# Antibody variants against the J domain of Jac1

The target is the J domain of the mitochondrial J-type co-chaperone Jac1 from *Schizosaccharomyces pombe*.

Target sequence: NFYKQFEGDISDPPPKGPFDIDLGALKSSYLRKMKTLHPDVAQGKDAALAQRDSAELSKAYNTLKAPLTRAEYILQL

Starting antibody Fv, numbered sequentially along each chain: VH: EVQLVQSGAEVKKPGASVKVSCKASGYTFTDYRIHWVRQAPGQGLEWIGYINPKYRRTTYRRKFQGRVTMTADTSTSTVYMELSSLRSEDTAVYYCARPPDGSADLFGSAYWGQGTLVTVSS VL: DVQVTQSPSSLSASVGDRVTITCRSSQSLLDDPPGNFVSWYLHKPGKAPQLLIYEDDDRASGVPDRFSGSGSGTDFTLTISSLQPEDFATYYCQQSNFYTYTFGQGTKVEIK

Here is the predicted structure of the unmutated complex.
């Protein structure tokens, strides 16, 4: 669930929460989480997990930040 | 004041190596990645790679993998980029660059060195 | 590697014109994790590049508000709302993810 990636920083998806998202809060949450997931700070066996998790977070961010892709995603929930 | 000061121009023959230095000042050296970017005559900007001096980790554009080595010396706040097996198409101005203050320091380059011309000719 | 194409490659404009430059990657954001950010640079011969916009739409320090960035996915736009004499230069976008930092080929903005 893309919204769960930003749990605590943005509102729940419809119908529990509004369709509109605070885009500033979303961007701030994304950048904060990405700083710890950057592949060049992950060490040892955790590098592959960091790569996977950063890819998932980025897909969630880019889907939710645009109203059209956000709406398409919500219809599939 | 953030400054990146690069070593001087180099003239090299094909097959040689060149090592360009980039001395950083005005900030905590290990807080930011340093990128290397070049521009050949009549061409656009081309990203080569970066080094994270805190962990001494590097990422290179695939085209340069195997020919480029980036290192950092924290005692002198200096990064180095060495390019080996030089060809005439490696003739370019080489820049080091650092991200903006207080932003996502992973993207964008706000502070640039003055550039180092490397000429590869027979 | 991801390919990044700017459009147009060059343009002629007058002082005061609104100028729009686009930056497109060869791969969709929704299909190519991790996501992309875009930076925009101004470059004049003999000088280092100057950052205008980073993280898609954040203006770099000291950059006038006539410069704005927008877009998402694979398509990003730099807009200069009223072109000034100092804005005649070559503009580059840079699309990046954690693994690649790809410049577009450049857009030369010339005086008409």
């Amino acid at each position: 669930n893309f919204y769960k990636q930003f749990e605590g920083d943005i509102s729940d998806p419809p119908p529990k929460g509004p369709f509109d998202i605070d885009l500033g809060a979303l961007k701030s949450s994304y950048l904060r989480k990405m700083k710890t997931l950057h592949p060049d700070v992950a060490q040892g066996k955790d590098a592959a997990l960091a790569q996977r998790d950063s890819a998932e977070l980025s897909k969630a961010y880019n889907t939710l930040k645009a109203p059209l892709t956000r709406a398409e995603y919500i219809l599939q929930l | 004041e953030v400054q990146l000061v690069q070593s001087g121009a180099e003239v090299k023959k094909p097959g040689a190596s060149v090592k360009v230095s980039c001395k950083a000042s005005g900030y905590t050296f290990t807080d930011y990645r340093i990128h290397w970017v070049r521009q050949a005559p009549g061409q656009g900007l081309e990203w080569i790679g970066y080094i994270n001096p805190k962990y001494r980790r590097t990422t290179y554009r695939r085209k340069f993998q195997g020919r480029v080595t980036m290192t950092a010396d924290t005692s002198t706040s200096t990064v180095y980029m060495e390019l080996s097996s030089l060809r005439s198409e490696d003739t370019a101005v080489y820049y080091c660059a650092r991200p903006p203050d207080g932003s996502a320091d992973l993207f964008g380059s706000a502070y640039w060195g003055q550039g180092t011309l490397v000429t590869v000719s027979s | 590697d991801v390919q990044v194409t700017q459009s147009p490659s060059s343009l002629s404009a007058s002082v005061g014109d609104r100028v729009t430059i686009t930056c497109r990657s060869s791969q969709s954001l929704l299909d190519d994790p991790p996501g992309n950010f875009v930076s925009w640079y101004l470059h004049k011969p003999g000088k280092a590049p100057q950052l205008l916009i980073y993280e898609d739409d954040d203006r770099a320090s000291g950059v006038p508000d006539r410069f704005s960035g927008s877009g998402s996915g694979t398509d990003f736009t730099l807009t200069i709302s009223s072109l000034q004499p100092e804005d005649f230069a070559t503009y580059y976008c840079q699309q990046s993810n954690f693994y690649t930092y790809t410049f577009g080929q450049g857009t030369k903005v010339e005086i008409k």

All structures and binding outcomes described here are computed, not measured.

## Heavy A104K and L106K

The first candidate places two lysines in CDR-H3, where heavy Ala104 rests against target Leu31 and heavy Leu106 against target His38. It is predicted to bind worse than the start, which remains the running best. No reliable pose emerges, but long, charged side chains may suit these packing sites poorly.

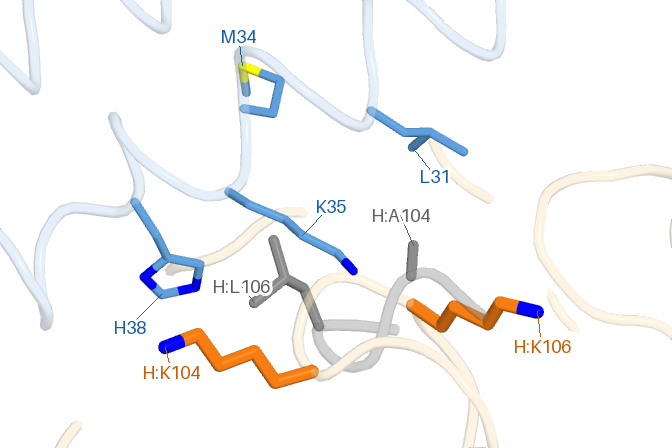
Heavy A104K and L106K, overlaid on the earlier pose near target Leu31, Met34, Lys35 and His38, with old side chains gray, new ones orange and target residues blue. Throughout, dashed lines are the polar contacts of just the one model drawn; the text goes by what most predictions agree on, which may be fewer bonds.

## Heavy Y55W and light D57Y

Heavy Tyr55 in CDR-H2 touches target Val41, while light Asp57 in CDR-L2 forms a salt bridge with target Lys27. With tryptophan and tyrosine in their places, predicted affinity is lower. The pose is uncertain, so added bulk and lost charge are only possible causes.

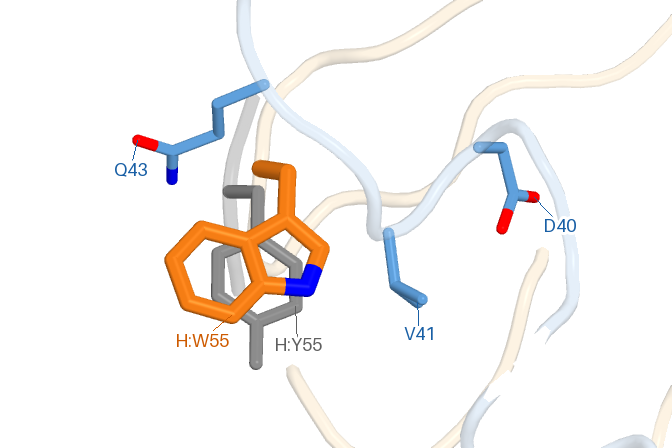
Heavy Y55W beside target Asp40, Val41 and Gln43.

## Heavy R57H

In CDR-H2, heavy Arg57 hydrogen-bonds to the backbone of target Pro39 and Ala42 and lies against Asp40. Histidine leaves predicted affinity about the same and is not retained. It keeps only the Asp40 packing, suggesting that these hydrogen bonds are dispensable.

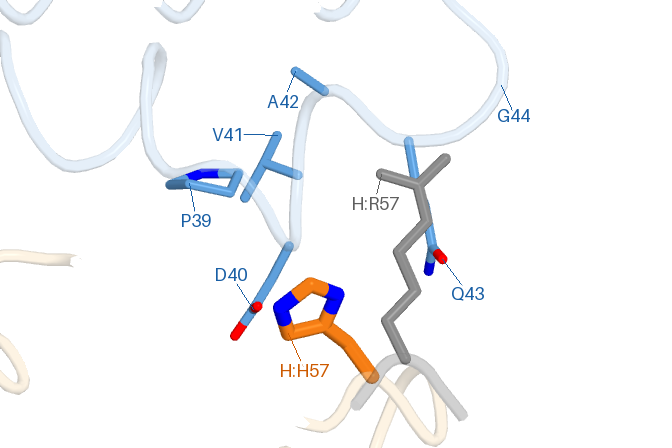
Heavy R57H beside the target stretch from Pro39 to Gly44.

## Heavy R33M and S103Y

Heavy Arg33 in CDR-H1 contacts target His38 and pairs with Asp40, whereas heavy Ser103 in CDR-H3 has no consistent partner. The candidate is predicted to bind worse. It cannot be placed with confidence; methionine cannot form the salt bridge, but the bulky tyrosine could also be responsible.

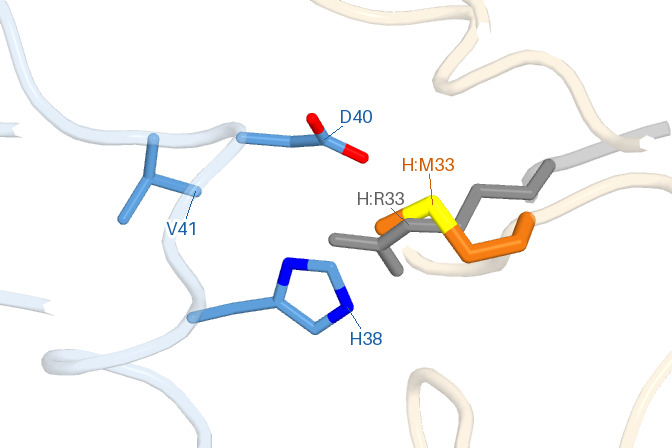
Heavy R33M near target His38, Asp40 and Val41.

## Light L29D

Light Leu29 in CDR-L1 makes no lasting contact with the target. Predicted binding is essentially unchanged by aspartate, which is also unengaged. Elsewhere, light Glu55 replaces light Asp57 in a salt bridge with target Lys27, an exchange that may balance out.

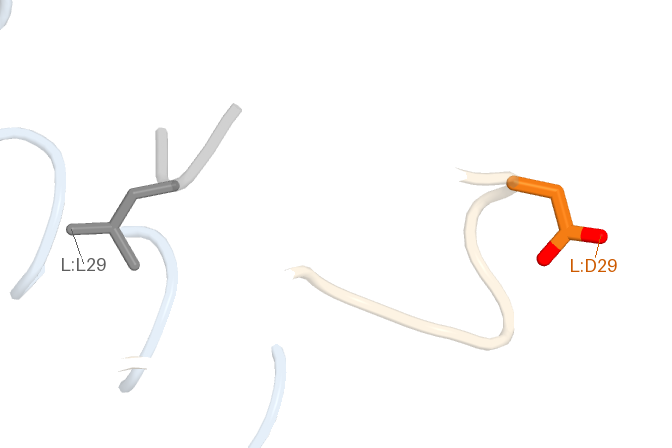
Light L29D, with the old binder overlaid on the new pose and no target residue close enough to draw.

## Light L29I and G35L

Both mutations fall in CDR-L1, where light Leu29 lacks a target partner and light Gly35 grazes target Asn62. Predicted affinity stays level. Neither new side chain engages the target steadily, which probably explains the tolerance.

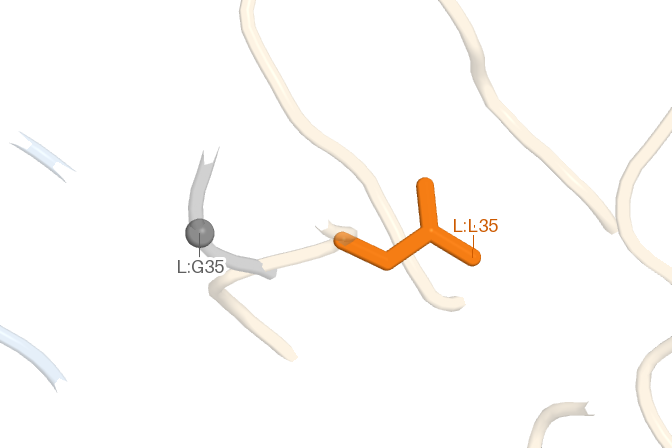
Light G35L, with the old binder superposed on the new pose.

## Heavy S103P and light T100Q

Neither heavy Ser103 nor light Thr100, in CDR-L3, holds a stable target contact. This candidate is predicted to bind about as well as the start, which is still the running best. The proline only brushes target Lys35 and the glutamine finds no partner, so both appear to add little.

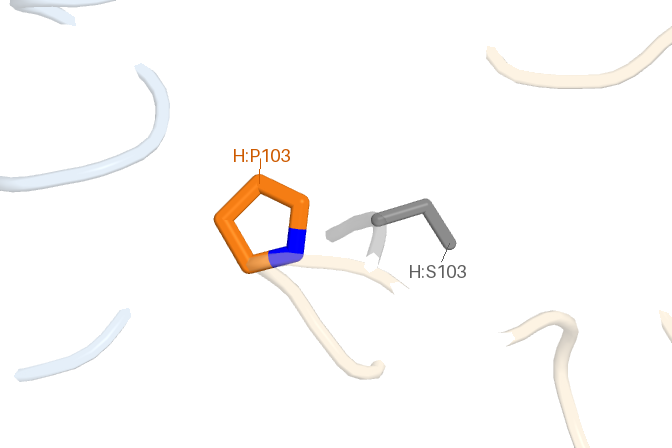
Heavy S103P, with the earlier binder aligned to the new pose.

## Heavy R33F and light L30Y

Phenylalanine replaces heavy Arg33, the partner of target His38 and Asp40, and tyrosine replaces the unengaged light Leu30 in CDR-L1. Predicted affinity is higher, and the candidate becomes the running best.

Heavy Phe33 gives up the salt bridge but lies against target His38 and Val41. Nearby, heavy Tyr50 gains a hydrogen bond to target His38, and heavy Thr59 one to Asp40. Aromatic packing and these bonds may compensate for the lost charge. Light Tyr30 has no steady contact, yet could help by shaping its loop, so neither mutation can be credited alone.

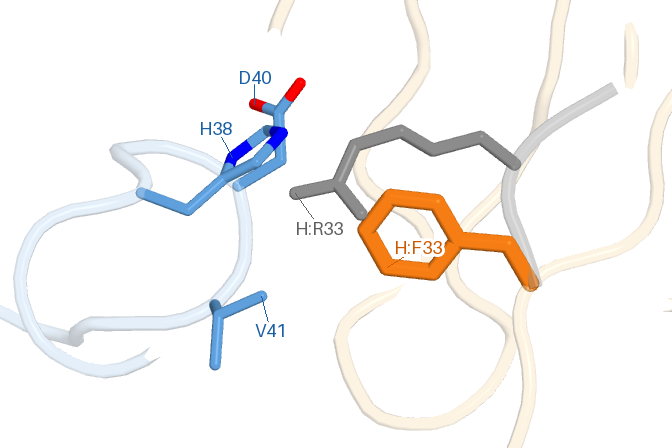
Heavy R33F beside target His38, Asp40 and Val41.

## Light D32V

Light Asp32 in CDR-L1 has no regular target partner. With valine there, the design is predicted to bind better, and the mutation is carried forward. Valine makes no steady contact either, although a backbone hydrogen bond to target Tyr30 passes from light Gly35 to light Pro34. Direct contacts do not explain the gain; the loop may settle differently.

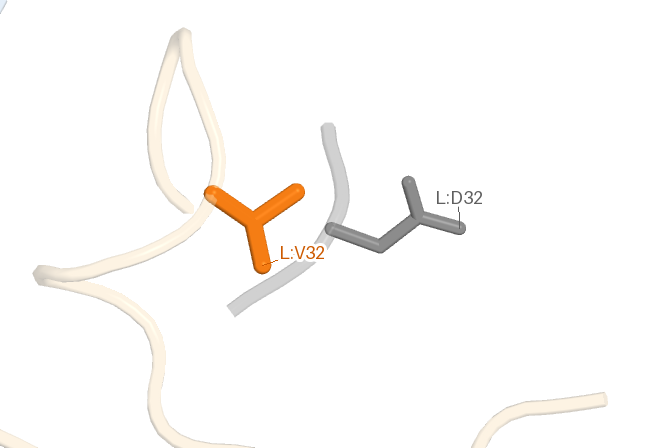
Light D32V, with the previous binder overlaid on the new pose.

## Light F98Y

Light Phe98 in CDR-L3 sits against target Met34, His38 and Pro39, with a backbone hydrogen bond to His38. Adding a hydroxyl makes predicted affinity far lower. Tyrosine keeps those contacts and bonds to the backbone of target Met34, but heavy Tyr50 loses its bond to target His38 and heavy Leu106 its packing against Lys35. Accommodating the polar group may disturb the surrounding interface.

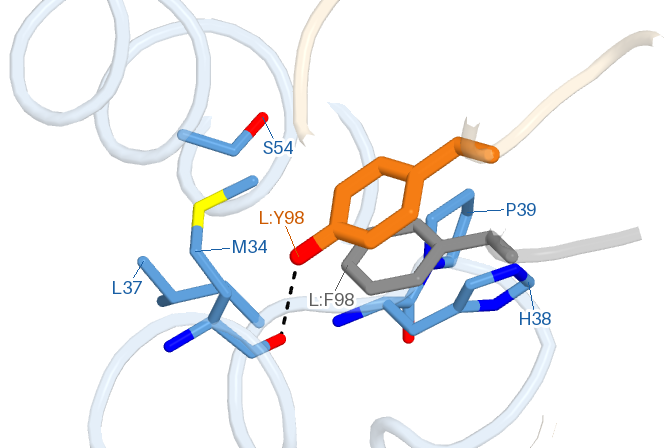
Light F98Y among target Met34, Leu37, His38, Pro39 and Ser54.

## Heavy R57L and light Y99R

Heavy Arg57 bonds to the backbone of target Pro39 and touches Asp40, while light Tyr99 in CDR-L3 rests on that same proline. The candidate is predicted to bind far worse. Leucine still touches target Asp40 and light Arg99 forms a salt bridge with it, but neither light Phe98 nor Arg99 packs against target Pro39. Since histidine is tolerated at heavy position 57, this lost packing is a plausible, though unisolated, cause.

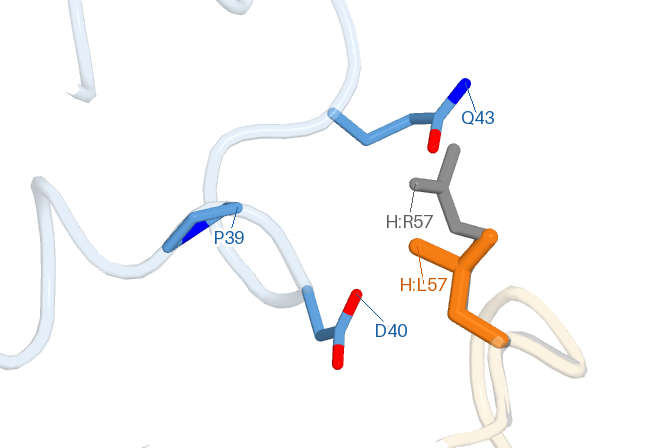
Heavy R57L near target Pro39, Asp40 and Gln43, with the old binder overlaid on the new pose.

## Heavy F107M

Heavy Phe107 in CDR-H3 makes only glancing contact with target Leu31. Predicted affinity is lower with methionine. The new contact is equally marginal, but heavy Phe33 loses its packing against target His38, and light Phe98 against Pro39. The original ring may therefore support other binding residues.

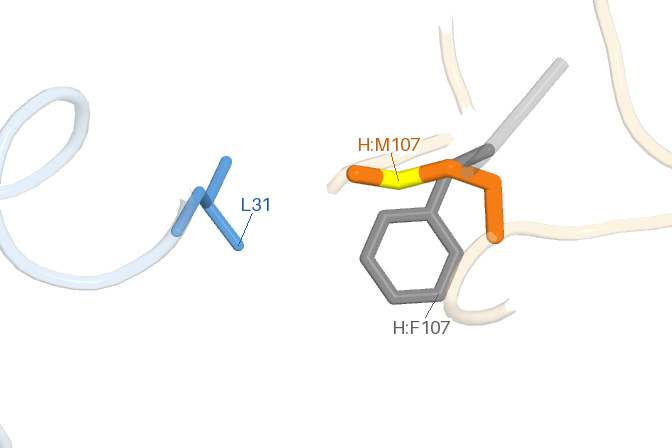
Heavy F107M beside target Leu31.

## Heavy F33L and light Y30F

Heavy Phe33 contacts target His38 and Val41, and light Tyr30 just reaches target Asn62. Mutating both gives a far lower predicted affinity. Neither replacement holds a target contact, and heavy Asp105 and Leu106 disengage from target Lys35. Leucine may be too short to replace the ring, although the missing tyrosine hydroxyl could also matter.

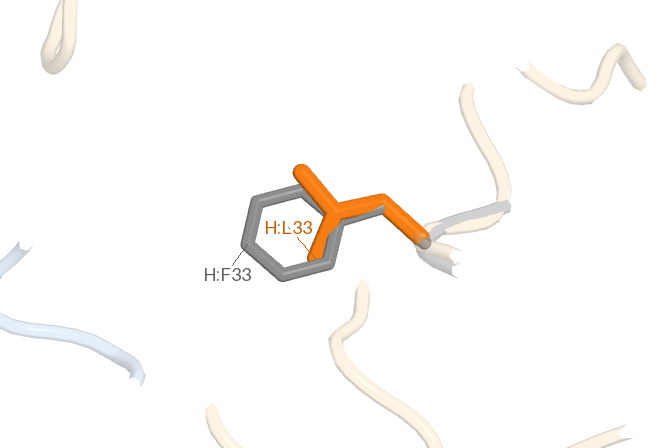
Heavy F33L, with the earlier binder superposed on the new pose.

## Heavy L106Y and light D57E

In the running best, heavy Leu106 lies along target Lys35 and light Asp57 pairs with target Lys27. With both enlarged, the antibody is predicted to bind far worse. Glutamate preserves the salt bridge, whereas tyrosine merely skims target Leu31, Met34, Lys35 and His38. Heavy Ala104 and Asp105 also lose contacts, suggesting that the ring unseats CDR-H3.

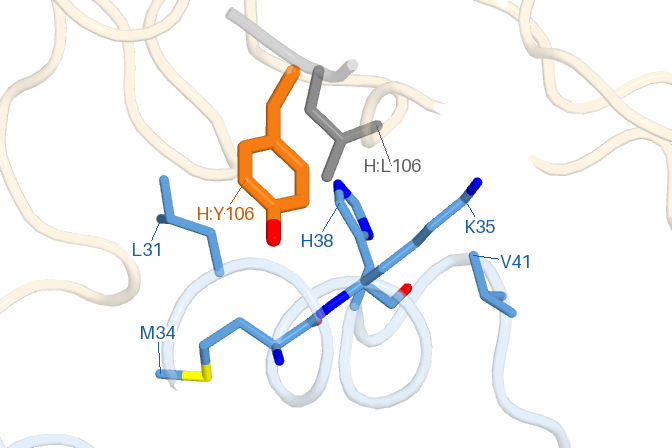
Heavy L106Y near target Leu31, Met34, Lys35, His38 and Val41.

## Heavy R57G and light P34Y

Heavy Arg57 engages target Pro39 and Asp40. Light Pro34 in CDR-L1 touches target Tyr30 and Met34, with a backbone hydrogen bond to the former. Predicted affinity is far lower for this pair of mutations. Glycine loses the arginine's contacts, and tyrosine lies instead against target Ser54, Ala55 and Ser58. Adding a glycine and removing a proline may also loosen both loops.

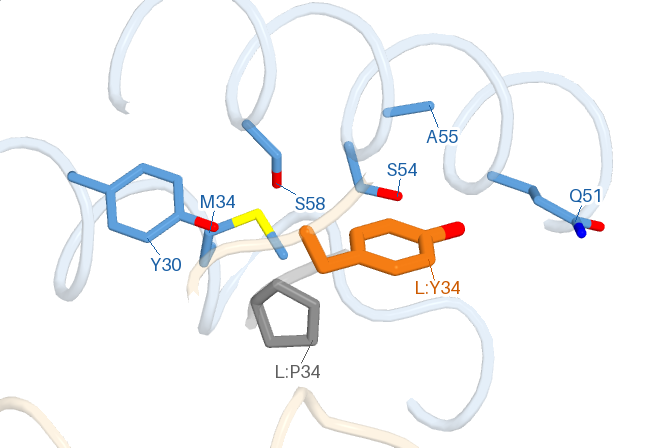
Light P34Y with target Tyr30, Met34, Ser54, Ala55 and Ser58.

## Light F37L and D57T

Light Phe37 in CDR-L1 spans Lys27, Tyr30 and Leu31 on a target helix, and light Asp57 pairs with the same lysine. The resulting candidate is predicted to bind worse. Leucine reaches only target Leu31, threonine has no steady partner, and light Asp56 takes over the Lys27 salt bridge from light Asp58. Reduced coverage and lost charge may both contribute.

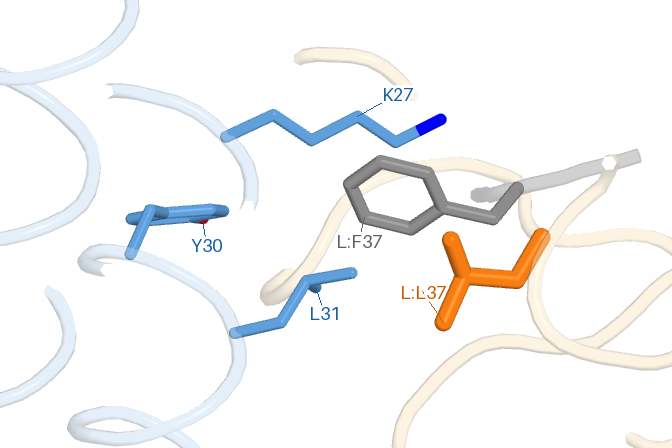
Light F37L against target Lys27, Tyr30 and Leu31.

## Heavy Y50V

Heavy Tyr50 in CDR-H2 hydrogen-bonds to target His38 and Asp40 and packs against the latter. Valine alone makes predicted affinity far lower. It holds no target contact, the pose shifts, and heavy Asn52 and Thr59 lose their bonds to target Asp40. The tyrosine's reach and hydroxyl appear to anchor this polar network.

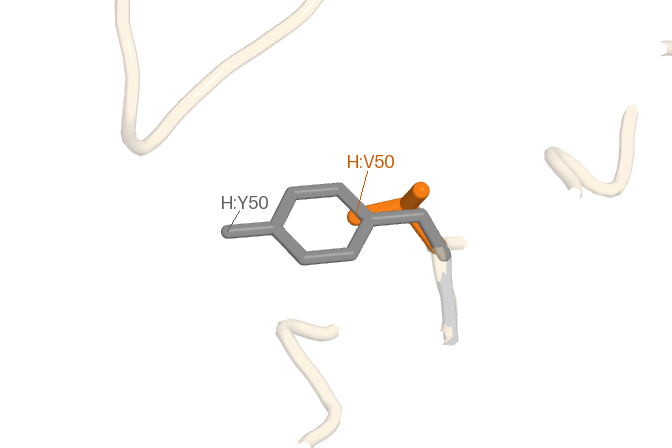
Heavy Y50V, with the old binder aligned to the new pose.

## Heavy F33R and D105S

Heavy Phe33, against target His38 and Val41, reverts to arginine, while heavy Asp105 in CDR-H3, paired with target Lys35, becomes serine. The candidate is predicted to bind better and becomes the running best.

Heavy Arg33 touches target His38 and restores the Asp40 salt bridge. Heavy Ser105 has no steady partner, but heavy Ser103 gains a backbone hydrogen bond to target Lys35. Either the restored charge pair or a better-seated CDR-H3 could account for the gain.

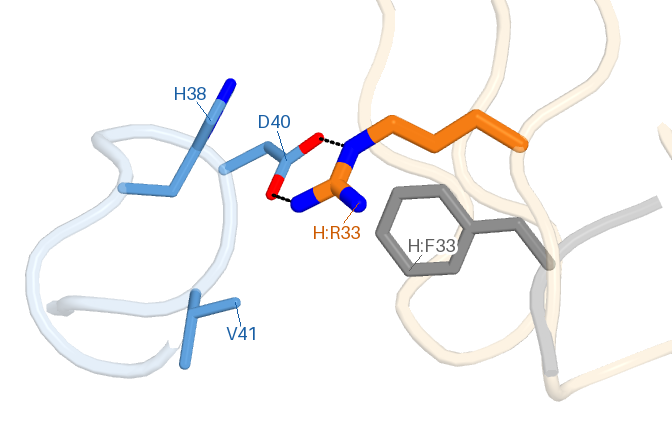
Heavy F33R beside target His38, Asp40 and Val41.

## What the target asks of a binder

The best design overall carries heavy D105S and light L30Y and D32V. It is predicted to bind far better than the start, with moderate confidence in the modelled interface.

Final sequence: VH: EVQLVQSGAEVKKPGASVKVSCKASGYTFTDYRIHWVRQAPGQGLEWIGYINPKYRRTTYRRKFQGRVTMTADTSTSTVYMELSSLRSEDTAVYYCARPPDGSASLFGSAYWGQGTLVTVSS VL: DVQVTQSPSSLSASVGDRVTITCRSSQSLYDVPPGNFVSWYLHKPGKAPQLLIYEDDDRASGVPDRFSGSGSGTDFTLTISSLQPEDFATYYCQQSNFYTYTFGQGTKVEIK

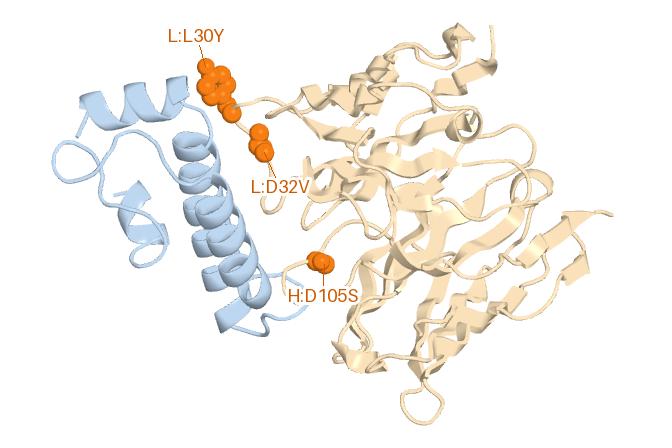
The final complex, with the target pale blue, the binder pale orange and side chains that differ from the start as orange spheres.

Around target Asp40, the predictions favor a polar network of heavy Tyr50, Asn52 and Arg33. Phenylalanine is also compatible with heavy position 33, and heavy position 57 accepts arginine or histidine. Target Met34 and Pro39 suit aromatic packing, from light Phe98 without an added hydroxyl and, at the proline, light Tyr99.

Along the target helix from Lys27 to Lys35, the favored partners are the ring of light Phe37 and the aliphatic heavy Ala104 and Leu106. Acidic light Asp57 and Asp58 meet target Lys27, and light Asp56 meets target Lys65. None of the retained mutations contacts the target steadily, so their benefit is probably indirect.

The predictions argue most directly against heavy Y50V, light F98Y and, less strongly, heavy F107M. Paired mutations also caution against lysines at the CDR-H3 packing sites, tyrosine at heavy position 106, methionine or leucine at heavy position 33, and replacing light Pro34, Phe37 or Tyr99.